# Mutating a minibinder against a CDI immunity protein domain-containing protein

The target is a CDI immunity protein domain-containing protein from Bacilli.

Target sequence: MNRKYELQERKEDIDHLMSIYFDFINGTYLEVALKCFAAREGYGQEIIFAFFHSDLDDFDSAHLPRPLDDKHVLIELGYPAVEIEQLAFLDFKTFYHYLEENVKKEVEINPEKTRLNDLLAEVKCSLYDRAF

Starting binder sequence: SNNAERVIEVYHEEDGEEKLAMEIEIEGENVVIEIIELTPTTAKLLLEVLELSREMGDENIQYELDEEEGISTVTLIADPEAVVEMVEEILNQ

Modelled complex:
Amino acid sequence: MNRKYELQERKEDIDHLMSIYFDFINGTYLEVALKCFAAREGYGQEIIFAFFHSDLDDFDSAHLPRPLDDKHVLIELGYPAVEIEQLAFLDFKTFYHYLEENVKKEVEINPEKTRLNDLLAEVKCSLYDRAF
Amino acid sequence: SNNAERVIEVYHEEDGEEKLAMEIEIEGENVVIEIIELTPTTAKLLLEVLELSREMGDENIQYELDEEEGISTVTLIADPEAVVEMVEEILNQ
């Protein structure tokens, strides 16, 4: 019926949750993830997922501790990995900064992946709703 | 040379049959996890090993999904004795 959850609101706890998220996304899947985020579509692997407003219907939204609006991203670490779901609601600026840090790290490791910077710029445009 | 290697196989029961769900290979501090089936147990193991790796300061955890076989691999660095102890604790719950 109702799922149990723990809402992460402290920066330290959000940092930890996002580190888990990027354990699955960094490297091979960062490019496809950025393409999803530029389209405001969610992406995830295994136990941890990112959701945008369009990814959830009214039924899904009714089961959250707060509704996911079109200005936030939901990060969910869920069953079966944890009995109590861990959730974080990130505004787009905060989410983008995590993406920026991880793109920077990936490009430092693999300088030939300059395409990631172009995708990151597309994500910024999409999430900040600003002119380029 | 003669290297000690630990391989932990984690099974789950499906329709009265034991099936391999996860394999954890440990060689020194190098840990390779094959994820065949996510169950409450294997997902918990995955999360806890990731935490042990983070405690070691691992910044290069690598994940790969073989979409054709449906098997995922996580490669990381962790304290081998801590991994074994954590796995034994979880499997004995």

All structures and binding effects here are computed predictions, so experiments might show something different.

## Step 1: L38->N, L47->F, L50->H and E64->D

The predicted interaction between the target and this four-mutation variant suffers. Binder loop residue L38 rests against target E46 and I47, whereas N38 only grazes E46. In the binder's first helix, F47 trades target I20 for V82, and H50 adds a hydrogen bond to target D23. On its fourth strand, the shorter D64 loses the hydrogen bond to target T28. The losses may outweigh the gains, but no single mutation can be blamed. The starting design remains the reference.

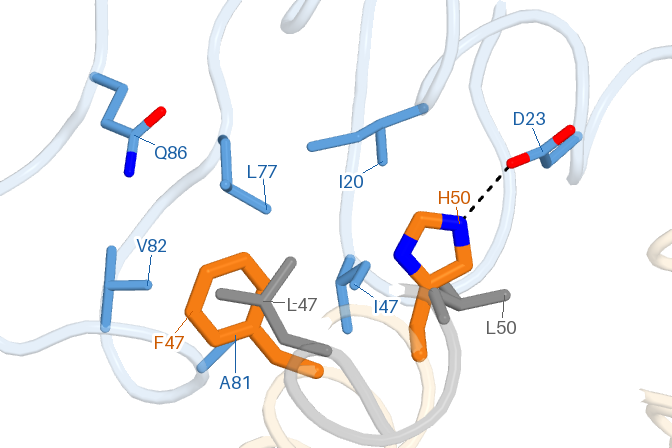
L47->F and L50->H, with old side chains in gray, new ones in orange, and target residues including I20, D23, I47, L77 and V82 in blue. Throughout, dashed lines are the polar contacts of just the one model drawn; some don't hold up in repeat predictions, and the text doesn't count them.

## Step 2: L46->V and L65->E

For L46->V with L65->E, modelled binding shows a loss relative to the reference. In the first helix, L46 leans on target F24, which the shorter valine scarcely reaches. Strand residue 65 keeps its hydrogen bond to target Y29, since that bond uses the backbone, but neighbouring binder E64 lets go of target T28. Either loss could contribute.

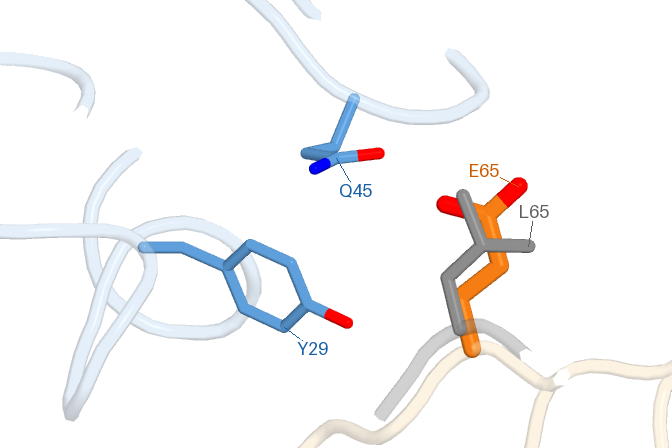
L65->E beside target Y29 and Q45.

## Step 3: P40->D, L46->T, R54->E and S72->Y

Computed binding for these four mutations is far weaker. The variant cannot be placed reliably, so only the old contacts offer clues. In the first helix, P40 sits against target Y79 and P80, while R54 hydrogen-bonds to target S19 and forms a salt bridge with D23. Glutamate at 54 would put like charges together. On the fifth strand, tyrosine might also disrupt the hydrogen bond from S72 to target E46.

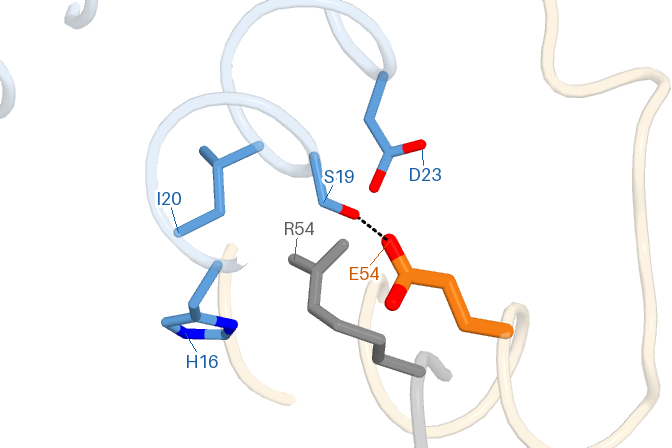
R54->E with target H16, S19, I20 and D23.

## Step 4: L50->Y and I61->R

The prediction for L50->Y with I61->R is that binding is down. Y50 still lies against target D23 and F24, and loop residue R61 gains a salt bridge with target D23. Binder E64, however, loses its hold on target T28. A new charge pair does not guarantee a gain, perhaps because charged groups must shed water to meet.

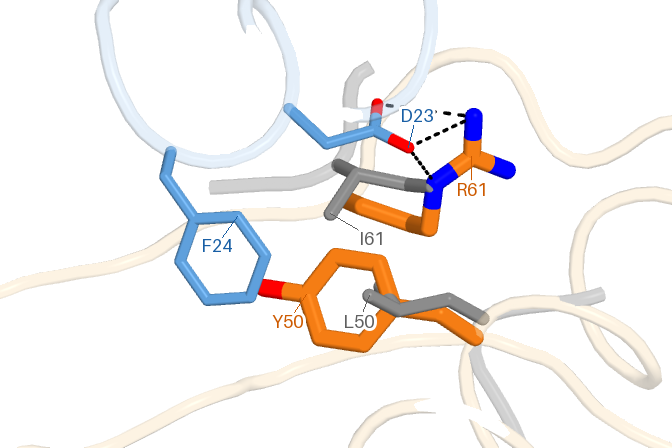
L50->Y and I61->R near target D23 and F24.

## Step 5: K44->R, R54->K, Y63->W and E64->I

Under these four mutations, predicted binding is far worse, and no dependable bound arrangement emerges. In the reference, strand residue Y63 nestles among target F24, Y29, Q45 and E46, hydrogen-bonding to the last two. Tryptophan is larger and lacks the hydroxyl, so it may fit poorly. Isoleucine at 64 cannot form side-chain hydrogen bonds, and lysine at 54 offers fewer than arginine, leaving several possible causes.

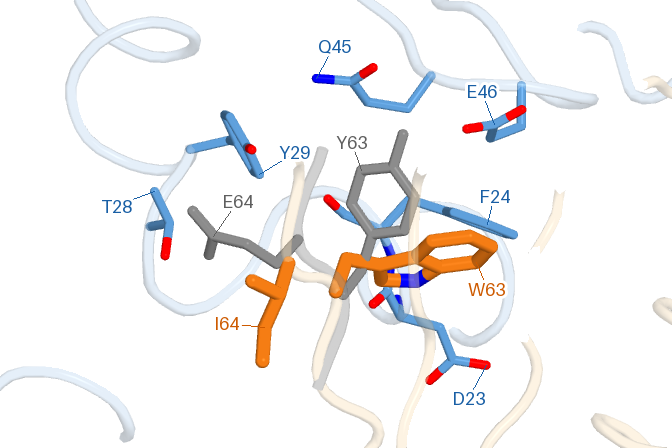
Y63->W and E64->I, overlaid on the earlier design's pose, with target F24, T28, Y29, Q45 and E46.

## Step 6: L50->R

The L50->R mutant is expected to bind less avidly than the reference. Arginine gains a hydrogen bond to target S19 and a salt bridge with D23, but abandons target F24. Binder R54 meanwhile loses its own bond to that serine. This single mutation suggests that position 50 is more useful covering the aromatic ring than competing for its neighbour's polar partners.

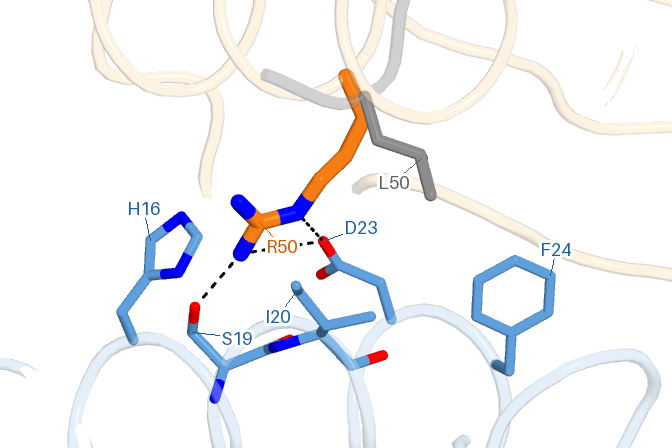
L50->R among target H16, S19, I20, D23 and F24.

## Step 7: L46->Y and S72->N

With L46->Y and S72->N, the predicted interaction suffers greatly. The variant's placement is too uncertain to assign contacts. Both replacements are larger, so crowding is conceivable where binder L46 meets target F24, or where binder S72 bonds to target E46. The starting design is still the reference.

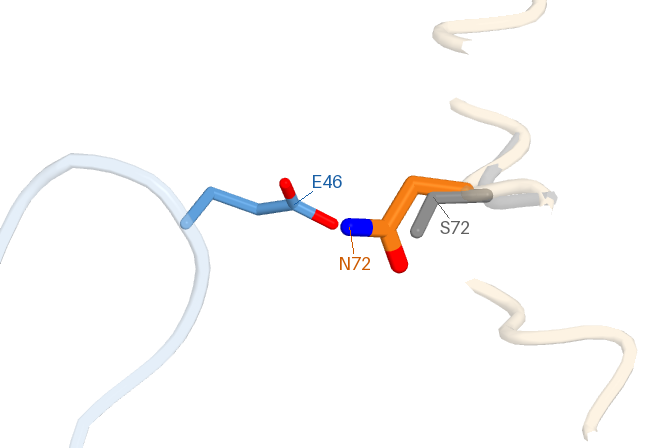
S72->N, overlaid on the earlier design's pose, beside target E46.

## Step 8: E51->D and L65->S

For E51->D with L65->S, modelled binding shows a gain over the reference. Helix residue D51 keeps the hydrogen bond to target H16, although its shorter side chain no longer lies against the histidine. S65 preserves the backbone bond to target Y29. No new contact accounts for the improvement. Both mutations are carried forward into the new reference.

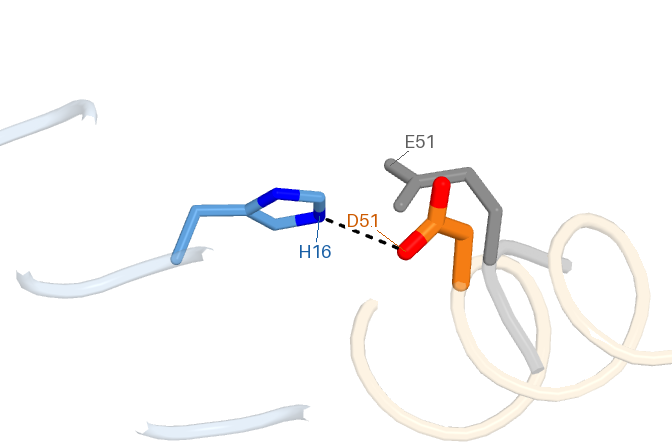
E51->D next to target H16.

## Step 9: L50->F

Computed binding for L50->F is tighter. In the current reference, leucine rests only on target F24, while phenylalanine spans both D23 and F24. Its broad nonpolar ring plausibly covers this part of the target helix better.

The interface also adjusts elsewhere. Binder N60 reaches target I109, and binder Y63 gains a backbone hydrogen bond with target N26 while losing its bond to Q45. Binder L47 leaves target I47 and L77. F50 joins the reference.

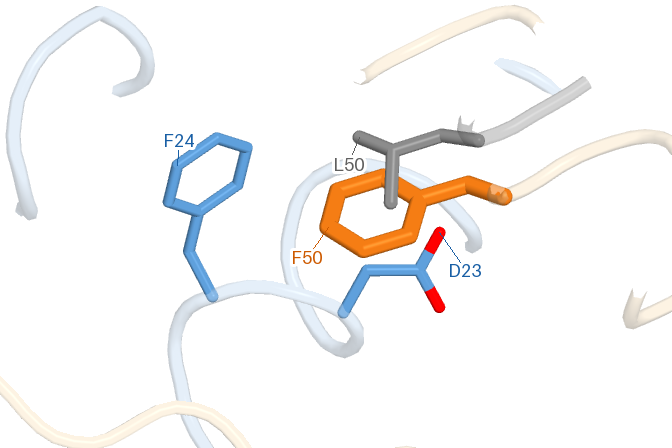
L50->F with target D23 and F24.

## Step 10: F50->R

The prediction for F50->R is that binding is sharply down. No trustworthy complex results, but the mutation removes the ring that covers target D23 and F24. As in step 6, a flexible, charged side chain seems a poor substitute for nonpolar contact here.

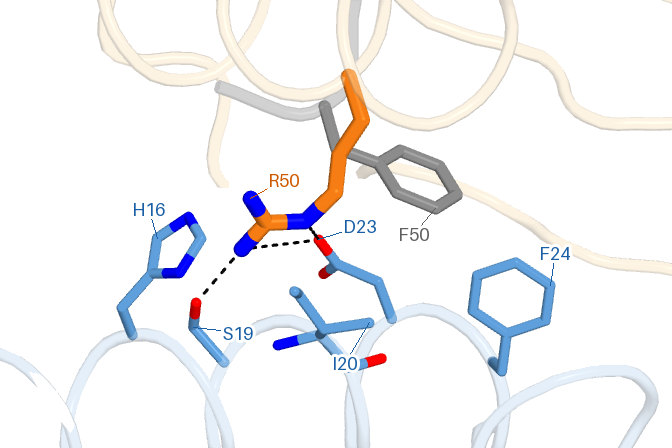
F50->R near target H16, S19, I20, D23 and F24.

## Step 11: F50->Y and E64->R

Under F50->Y and E64->R, modelled binding is much worse. Y50 keeps its contacts with target D23 and F24, reaches I20 and hydrogen-bonds to D23. Position 64 only brushes target Y29 with either charge. The binder's first helix gains contacts with target I47 and L77, but P40 loses target Y79, L47 loses target I20, and D51 loses its bond to target H16. The added hydroxyl may shift the helix, though its effect cannot be separated from the charge reversal.

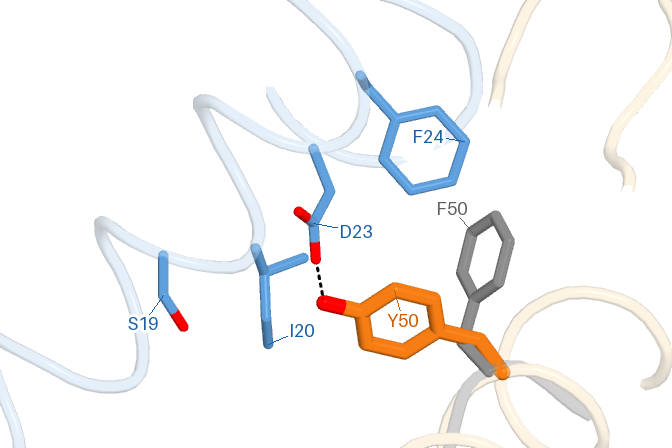
F50->Y, with the old binder overlaid on the new pose, near target S19, I20, D23 and F24.

## Step 12: P40->I and Y63->V

The mutant with P40->I and Y63->V is expected to bind far less avidly than the reference. Its position on the target is unresolved. Valine probably cannot replace the reach of binder Y63 across target F24, Y29 and Q45, or its hydrogen bond to E46. Replacing the rigid P40 could also disturb the fit against target Y79 and P80.

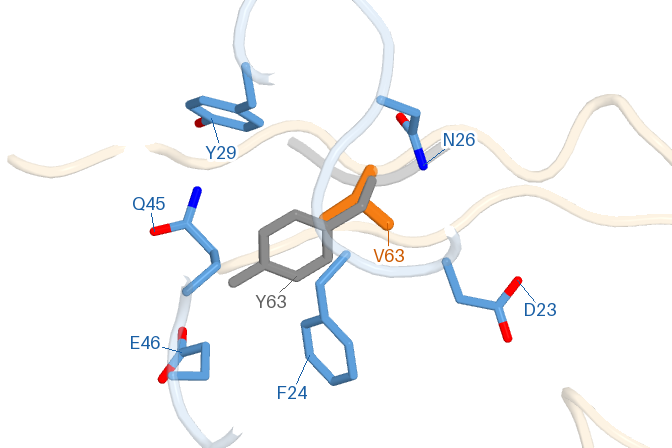
Y63->V, overlaid on the earlier design's pose, with target F24, N26, Y29, Q45 and E46.

## Step 13: P40->T, F50->V, N60->M and Q62->N

The predicted interaction with this four-mutation variant suffers heavily. T40 gives up target Y79 and P80, V50 hardly reaches target F24, and neither M60 in the loop nor N62 on the fourth strand keeps a lasting contact. Binder D51 also loses its bond to target H16. New contacts from binder L38 and L47 apparently cannot compensate for losses spread so widely.

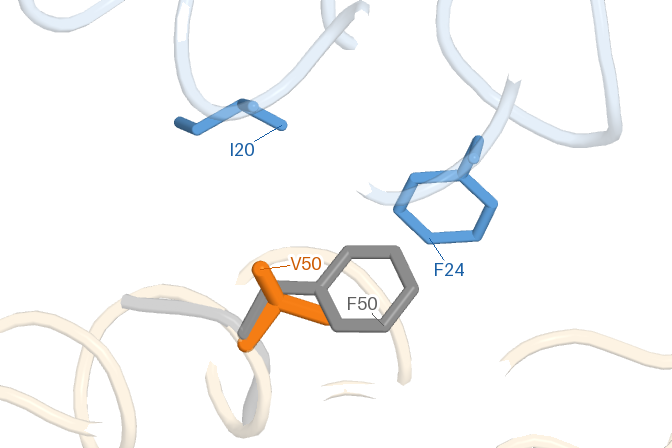
F50->V, with the old binder overlaid on the new pose, near target I20 and F24.

## Step 14: Q62->E

For Q62->E, modelled binding shows a large loss relative to the reference. Q62 merely skims target N26, E62 has no persistent partner, and binder L47 loses target I20. These small changes do not explain the size of the effect. One possibility is longer-range repulsion between the added negative charge and the target's acidic residues.

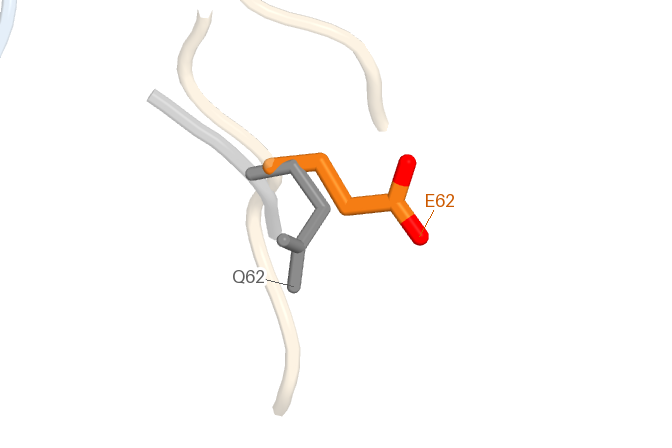
Q62->E, with the old binder overlaid on the new pose and no target residue close enough to draw.

## Step 15: T39->F, S65->N, S72->Q and I90->V

Computed binding for these four mutations is tighter. N65 retains the backbone bond to target Y29 and adds hydrogen bonds to target Q45 and E46, which suit its longer amide side chain. Q72 lies against target E46 instead of hydrogen-bonding to it, and binder Y63 also loses its bond to that glutamate. Loop position 39 still only grazes target P80, and position 90 in the second helix makes no lasting contact.

N65 is a plausible contributor, although this step does not isolate it. All four mutations enter the reference.

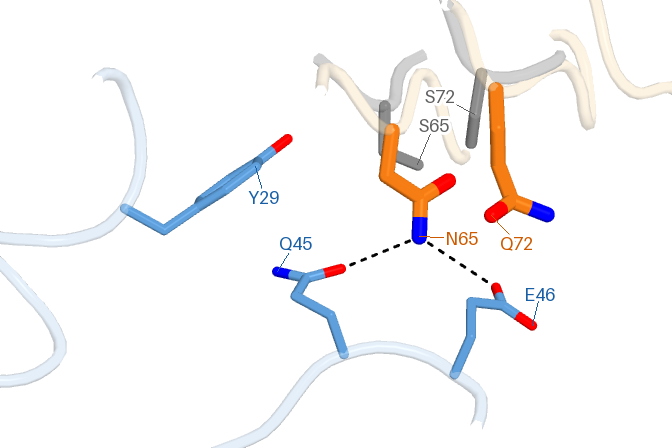
S65->N and S72->Q beside target Y29, Q45 and E46.

## Step 16: F50->I

The prediction for F50->I is that binding is far down. Isoleucine keeps contact with target D23 but loses F24. Hydrophobicity alone therefore seems insufficient, since this branched side chain lacks the ring's reach and flat face. The reference keeps F50.

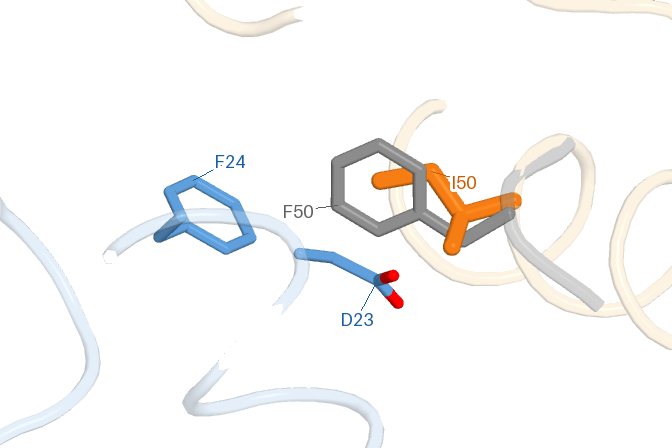
F50->I with target D23 and F24.

## The resulting design

The best design comes from step 15 and is predicted to bind far better than the start, with a confidently modelled interface. Its net mutations are T39->F, L50->F, E51->D, L65->N, S72->Q and I90->V.

Final binder sequence: SNNAERVIEVYHEEDGEEKLAMEIEIEGENVVIEIIELFPTTAKLLLEVFDLSREMGDENIQYENDEEEGIQTVTLIADPEAVVEMVEEVLNQ

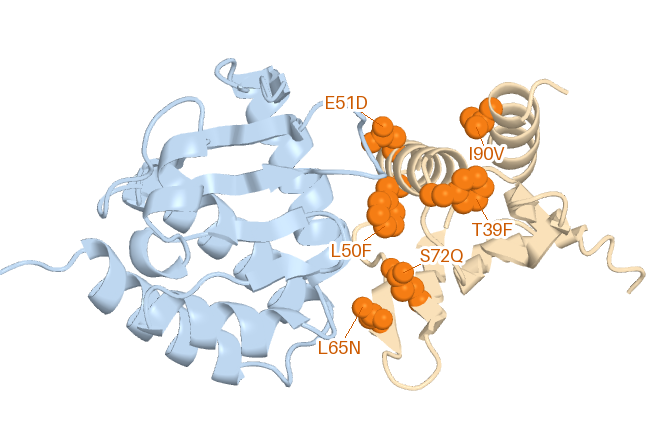
The final complex, with the target in pale blue, the binder in pale orange, and side chains that differ from the start as orange spheres.

## What the target wants from a binder

The predictions favor nonpolar cover for target F24, supplied by binder L46, F50 and the ring of Y63. The evidence is clearest at position 50, where phenylalanine outperforms leucine, isoleucine and arginine in single mutations. Histidine, tyrosine and valine also fare poorly there, though only in combinations. Along the same helix, P40 and A43 meet the target's Y79–A81 loop, and L47 meets target I20.

Around this patch, the favored design places polar partners: D51 for target H16, a positive R54 for target D23, E64 for target T28, and the amides N65 and Q72 near target Q45 and E46.

The predictions argue against losing contact with target F24 and against glutamate at binder position 62. They also favor keeping binder P40, L46, R54 and Y63, although these are only ever changed alongside other residues. Extra hydrogen bonds or salt bridges to target D23 deserve caution, since every variant that adds one is predicted to bind more weakly.